# A nanobody against S-adenosylmethionine decarboxylase proenzyme

The surface this nanobody covers spans helices, a stretch of strand and neighbouring loops on the S-adenosylmethionine decarboxylase proenzyme from Kyanoviridae. All structures and outcomes here are a model's predictions, plausible but untested by experiment.

Target sequence: MGKHYLLDLYGCEFEVLDNLEFLLQLLVDSALLCGATILNKCYHKFEPQGVTIILLLAESHISIHTVPEKGEAYVDVYTCSIVDPEISCLKIIDEIKPSRHNLRLFDR

Starting nanobody: QVQLVESGGGLVQAGGSLRLSCAASGFTLSRYAVAWYRQAPGKEREWVAAILNSGDLTKYADSVKGRFTISRDNAKNTVYLQMNSLKPEDTAVYYCYVGDLDEYWGQGTQVTVSA

Predicted complex (target, then binder):
């Protein structure tokens, strides 16, 4: 019924992965580009570091969990609509600038 | 203070064109992706189009592809929605949207397409 992209990011800058405002703006922009309607935003900035953001979308969700001390981030993009979430994943890669990534797609 | 103001709506016959503007004040619009939404009476708000902060990447709802074009003029701090080949089903209030920690919506501009 839907498509689920799992995007794993490696070799990211600590300061990028610990920046709630930047990451939230990135996810919002990615959702808008994907044609999503944002219903709610839930986020938390952890001590001593780390960010979790979940966007509730009318058609889906987008989430990110960061581990700045390891330079790693893990992104879920799930949609049950015809909107192509691959575009959102490419935007996230371009903005976070990981040294490498792994992108997996599952039909659900 | 931060504001988004839509303009350019009106009454137009089917097959006609309108150009909507979304002008921002109090912040630099080029730093954000901007989306257009529309809402017809009794329906939920519907995403129409979006443009990235660079202005190079755009995306459209299937119902408007090929007819609508979103563009940005950073010097005027404004985003446009060119609507061609309008149909009665395009009738709605059109809103522009920018989001970050805070959400900014314009007041909306009415577009009415008559047969």
């Amino acid at each position: 019924m839907g498509k689920h992209y799992l995007l794993d990011l490696y070799g990211c800058e600590f300061e990028v992965l610990d920046n709630l405002e930047f990451l939230l703006q990135l996810l919002v922009d990615s959702a808008l580009l994907c044609g999503a309607t944002i219903l709610n935003k839930c986020y938390h900035k952890f001590e001593p570091q780390g960010v979790t953001i979940i966007l509730l979308l009318a058609e889906s969700h987008i989430s990110i969990h960061t581990v700045p001390e390891k330079g790693e981030a893990y992104v879920d993009v799930y949609t049950c609509s015809i909107v192509d979430p691959e575009i959102s994943c490419l935007k996230i890669i371009d903005e976070i600038k990981p040294s490498r990534h792994n992108l997996r797609l599952f039909d659900r | 203070q931060v504001q988004l103001v839509e303009s350019g709506g009106g009454l137009v016959q089917a097959g006609g064109s309108l150009r909507l503007s979304c002008a921002a004040s109090g912040f630099t619009l080029s730093r954000y992706a901007v989306a257009w939404y529309r809402q017809a009476p009794g329906k939920e708000r519907e995403w129409v189009a979006a443009i990235l902060n660079s202005g190079d990447l755009t995306k459209y709802a299937d119902s408007v592809k090929g007819r609508f074009t979103i563009s940005r003029d950073n010097a005027k701090n404004t985003v446009y929605l060119q609507m061609n080949s309008l149909k009665p089903e395009d009738t709605a209030v059109y809103y522009c949207y920018v989001g970050d920690l805070d959400e900014y919506w314009g007041q909306g501009t009415q577009v009415t397409v008559s047969a």

Residues are numbered sequentially along each chain, without an antibody scheme. Each mutant is made from and compared with the current lead, initially the starting nanobody, which has no reliable placement on the target.

(1) Does glycine in place of Asp56 make the binder less effective? Yes, it is predicted to be less effective. The substitution removes a charge from CDR2 and may loosen the loop, but neither version is placed securely enough for contacts to explain the loss.

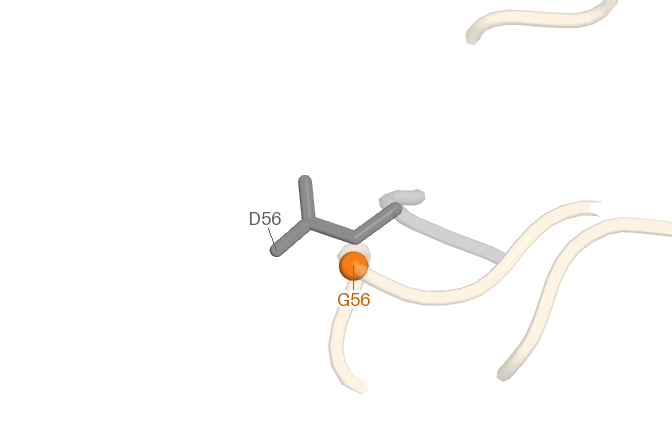
Glycine in place of Asp56, with no target residue near enough to draw; close-ups show old side chains gray, new ones orange and target residues blue. Only one of the repeated predictions is pictured each time, with dashes for its possible hydrogen bonds; the text goes by what most predictions agree on, which may be fewer bonds.

(2) Plainly, does histidine in place of Ala33 help or harm binding? It harms predicted binding. A ring may be too bulky for this CDR1 position, though the binder's placement remains uncertain.

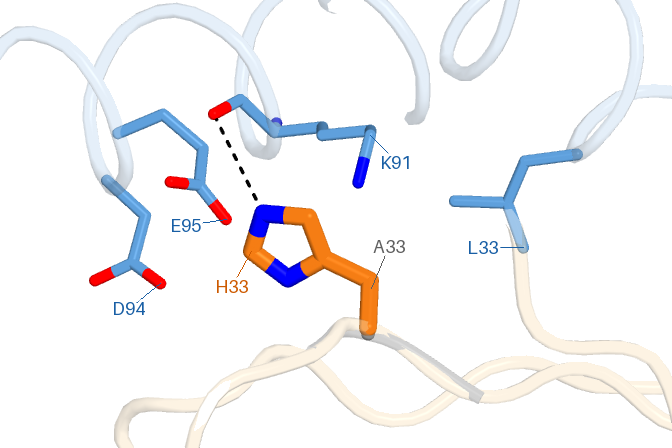
Histidine in place of Ala33, the old binder overlaid on the new pose, with target Leu33, Lys91, Asp94 and Glu95.

(3) If the current lead acquires asparagine in place of Ala50, which way does binding move? Downward, the model predicts. A polar amide replaces a methyl group in CDR2, with no trustworthy contacts to show why that hurts.

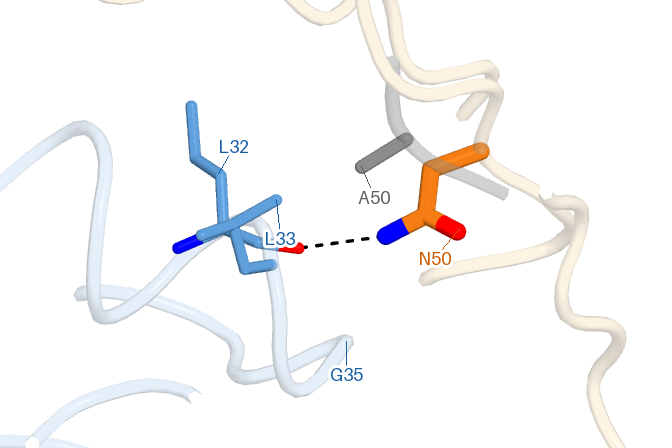
Asparagine in place of Ala50, with target Leu32, Leu33 and Gly35.

(4) In your opinion, do asparagine in place of Ala33 and glutamate in place of Asn53 push affinity up or down? Down, by prediction. CDR1 gains an amide and CDR2 a negative charge, but the pose stays unresolved and neither substitution can be blamed alone.

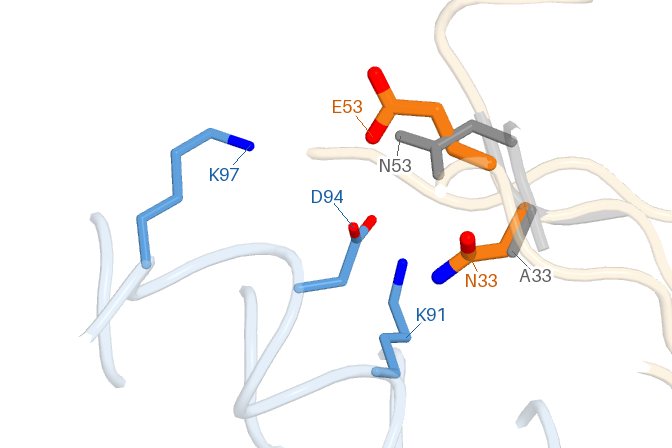
Asparagine in place of Ala33 and glutamate in place of Asn53, overlaid, with target Lys91, Asp94 and Lys97.

(5) How would you characterise the outcome of isoleucine in place of Tyr97? Modelled binding is impaired. The base of CDR3 loses an aromatic ring and its hydroxyl, although neither design offers dependable contacts to compare.

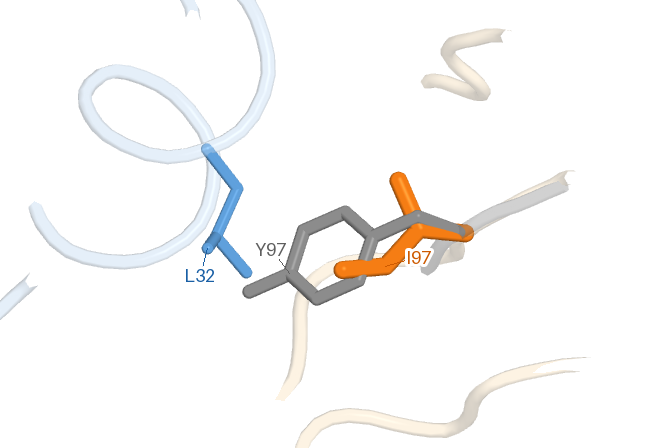
Isoleucine in place of Tyr97, overlaid, with target Leu32.

(6) Should I expect histidine in place of Tyr32 and aspartate in place of Ala33 to boost binding? No, expect a decline. These CDR1 neighbours change together and the binder remains unsettled, so the cause is unclear.

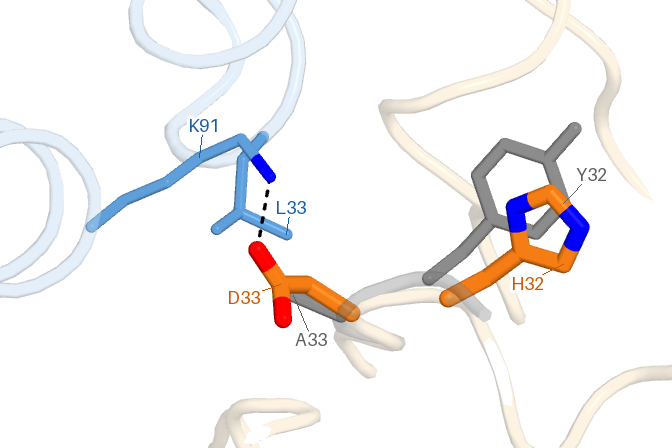
Histidine in place of Tyr32 and aspartate in place of Ala33, overlaid, with target Leu33 and Lys91.

(7) Does tryptophan in place of Lys59 weaken the binder? Yes, it is predicted to bind less well. Trading a flexible, charged CDR2 side chain for a broad aromatic one still yields no convincing pose.

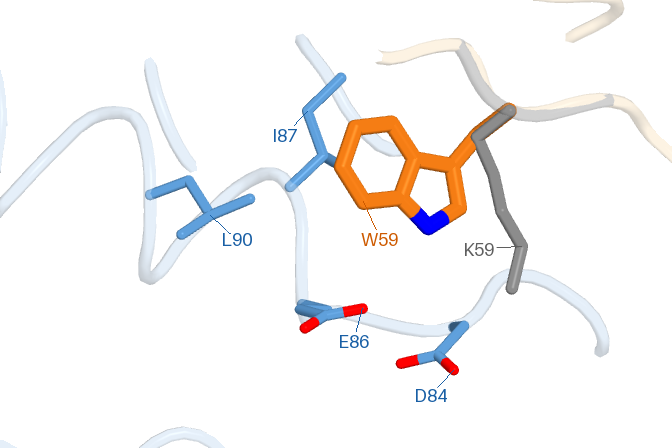
Tryptophan in place of Lys59, overlaid, with target Asp84, Glu86, Ile87 and Leu90.

(8) Does arginine in place of Asn53 help or harm? Neither, really: predicted binding is about the same. The added positive charge in CDR2 finds no definite partner, and the substitution is not kept.

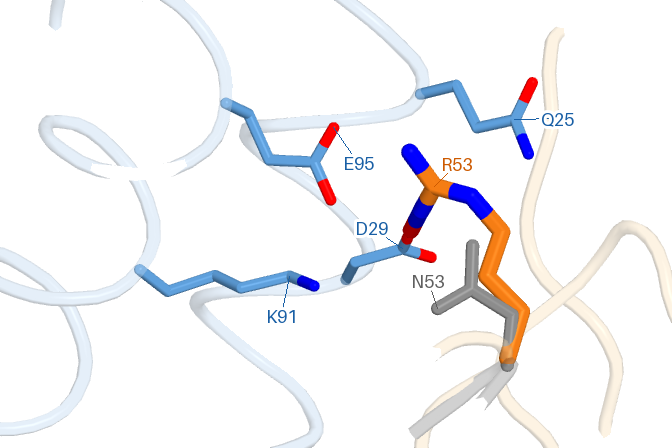
Arginine in place of Asn53, with target Gln25, Asp29, Lys91 and Glu95.

(9) Supposing the current lead takes tyrosine in place of Ala50, where does binding go? Downward, in the model. Both asparagine and tyrosine fare worse than alanine, which hints at limited room, though no reliable pose confirms it.

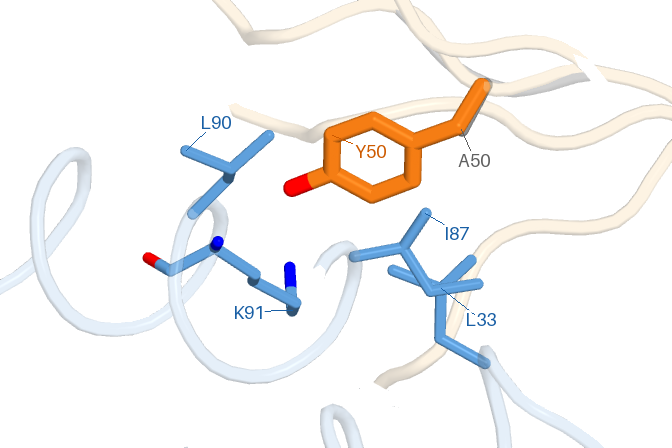
Tyrosine in place of Ala50, overlaid, with target Leu33, Ile87, Leu90 and Lys91.

(10) Would you say serine in place of Leu52 pushes affinity up or down? Up, and the predicted gain is large. The previously unplaced binder now adopts a definite pose, with Ser52 of CDR2 resting against target Leu33. The smaller side chain may let the loop approach a helix that leucine holds it away from. This mutant becomes the current lead.

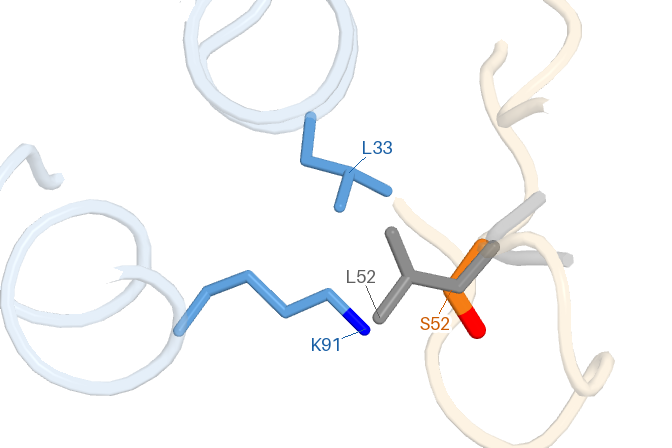
Serine in place of Leu52, with target Leu33 and Lys91.

(11) What is the outcome of glutamine in place of Asn53? Computed binding is essentially unchanged. Asparagine only grazes target Lys91, whereas the longer glutamine hydrogen-bonds to target Asp29 and Lys91. Those bonds may merely repay the cost of displacing water and ordering the side chain. The current lead stays.

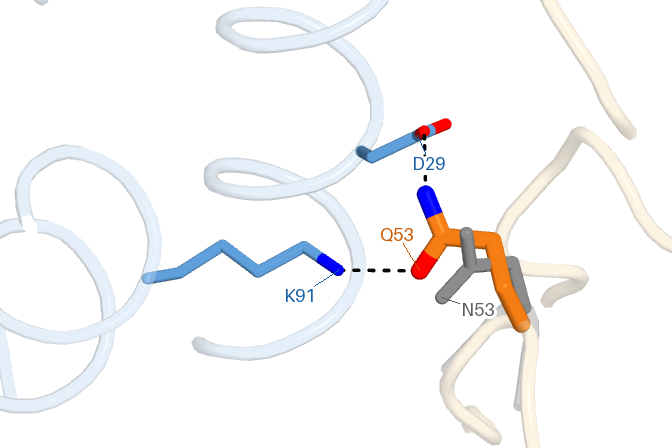
Glutamine in place of Asn53, with target Asp29 and Lys91.

(12) Should I expect a boost from tryptophan in place of Tyr32 and methionine in place of Ala50? No, expect a steep decline. In the current lead, Tyr32 lies against target Gln25 and Ala50 against target Leu33. With both enlarged, the binder loses its clear placement. Crowding is plausible, but either substitution could be responsible.

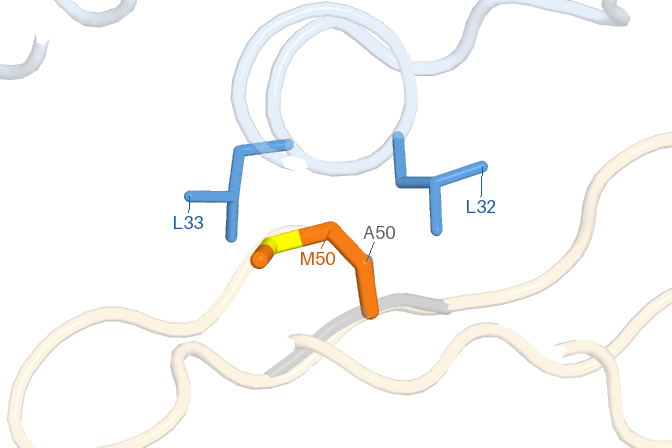
Methionine in place of Ala50, the mutant overlaid on the earlier pose, with target Leu32 and Leu33.

(13) Does glutamate in place of Tyr32 render the binder less effective? Yes, far less effective, by prediction. Packing against target Gln25 gives way to a hydrogen bond, but the new carboxylate sits near target Asp29, which probably repels it. In CDR3, Asp102 also loses its backbone hydrogen bond to target Lys41, and Glu103 its packing against that lysine.

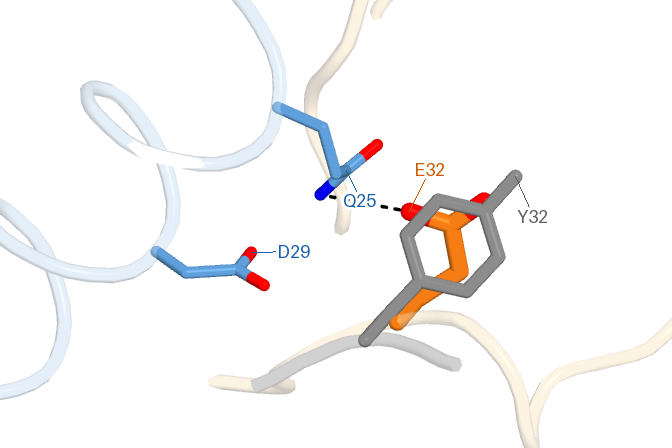
Glutamate in place of Tyr32, with target Gln25 and Asp29.

(14) Put simply, does aspartate in place of Glu103 help or harm? It helps predicted binding. The CDR3 glutamate only leans on target Lys41, while aspartate forms a salt bridge with it. The charge is the same, so the shorter side chain probably positions it better. This mutant becomes the current lead.

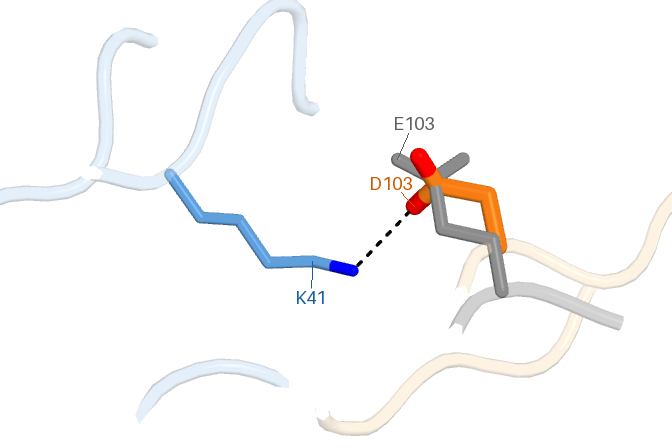
Aspartate in place of Glu103, with target Lys41.

(15) If the current lead acquires glutamine in place of Asn53 and alanine in place of Lys59, which way does binding move? Upward, the model predicts. Gln53 again turns a faint contact with target Lys91 into hydrogen bonds to it and Asp29. Binder Lys59 lies against target Ile87, whereas alanine just brushes target Leu33, and binder Ala50 gains contact with target Leu32. Glutamine alone makes little difference in mutant 11, so trimming the lysine may matter, but alanine is never tested alone. Both substitutions are carried forward.

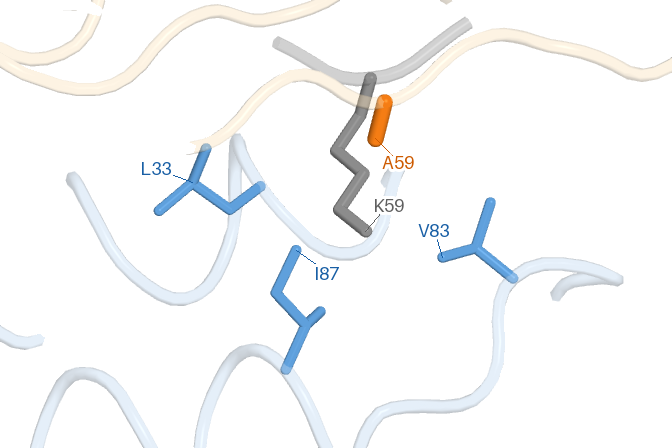
Alanine in place of Lys59, with target Leu33, Val83 and Ile87.

(16) In your view, does aspartate in place of Tyr32 raise or lower affinity? It lowers predicted affinity. Like glutamate, it exchanges packing for a hydrogen bond to target Gln25 and brings negative charge near target Asp29, again suggesting repulsion. Binder Gln53 trades its bond to target Asp29 for one to Glu95, and framework Tyr37 loses its packing against target Leu32.

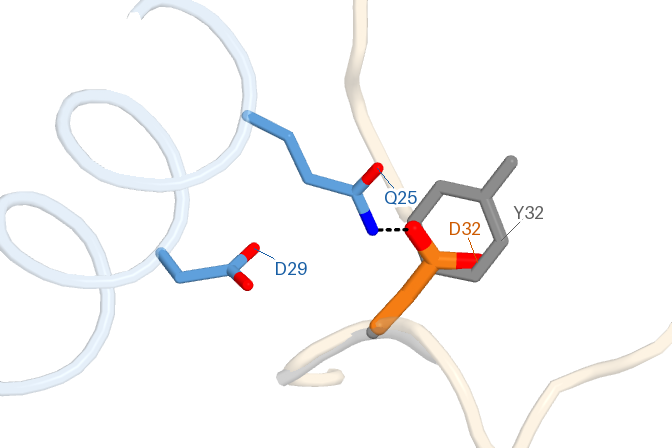
Aspartate in place of Tyr32, with target Gln25 and Asp29.

(17) How does binding fare with leucine in place of Ile51 and isoleucine in place of Leu101? It is predicted to be impaired. CDR2 position 51 still skims target Leu33, and CDR3 position 101 still sits against target Leu24 and Tyr43, so these contacts do not explain the decline. Binder Gln53 loses its hydrogen bond to target Asp29, perhaps because altered branching at either position shifts a loop.

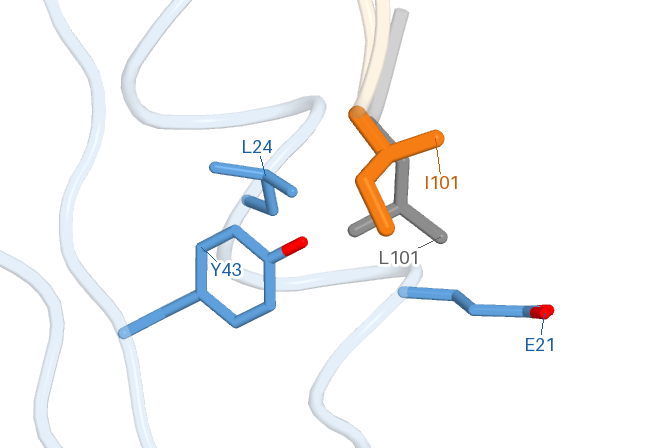
Isoleucine in place of Leu101, with target Glu21, Leu24 and Tyr43.

The best design overall is mutant 15, which carries Ser52, Gln53, Ala59 and Asp103. Its interface is modelled with confidence, and it is predicted to bind far better than the starting nanobody.

Final sequence: QVQLVESGGGLVQAGGSLRLSCAASGFTLSRYAVAWYRQAPGKEREWVAAISQSGDLTAYADSVKGRFTISRDNAKNTVYLQMNSLKPEDTAVYYCYVGDLDDYWGQGTQVTVSA

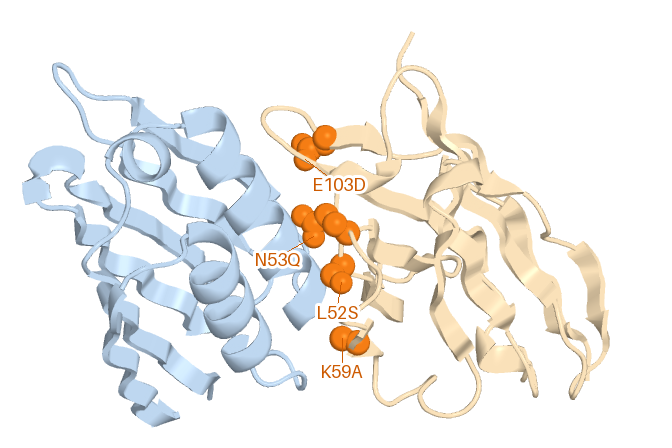
The whole final complex, with the target pale blue, the binder pale orange and side chains that differ from the start as orange spheres.

The predictions favor a binder that fits closely around the target's hydrophobic Leu32 and Leu33. Binder Ala35, Tyr37, Ala50 and Tyr97 surround the first, while Ala50, Ser52 and Leu57 cover the second. Framework Tyr37 and Trp47 add hydrogen bonds to the target's backbone. Small side chains appear to suit the centre of this interface, most clearly serine at binder position 52, with alanine preferred to the alternatives tried at 33 and 50.

Around that centre, the predictions favor aspartate at binder position 103 to pair with target Lys41, which also makes backbone hydrogen bonds with binder Asp100 and Asp102. Binder Leu101 supplies a hydrophobic partner for target Leu24 and Tyr43, and binder Tyr32 an uncharged ring against target Gln25. In CDR2, Gln53 bridges target Asp29 and Lys91, though a gain appears only alongside Ala59.

They argue against acids at binder position 32, near target Asp29, and against leucine at 52 or larger residues at 33 and 50. A new hydrogen bond is not enough to improve predicted binding here, especially when it costs packing or brings like charges together.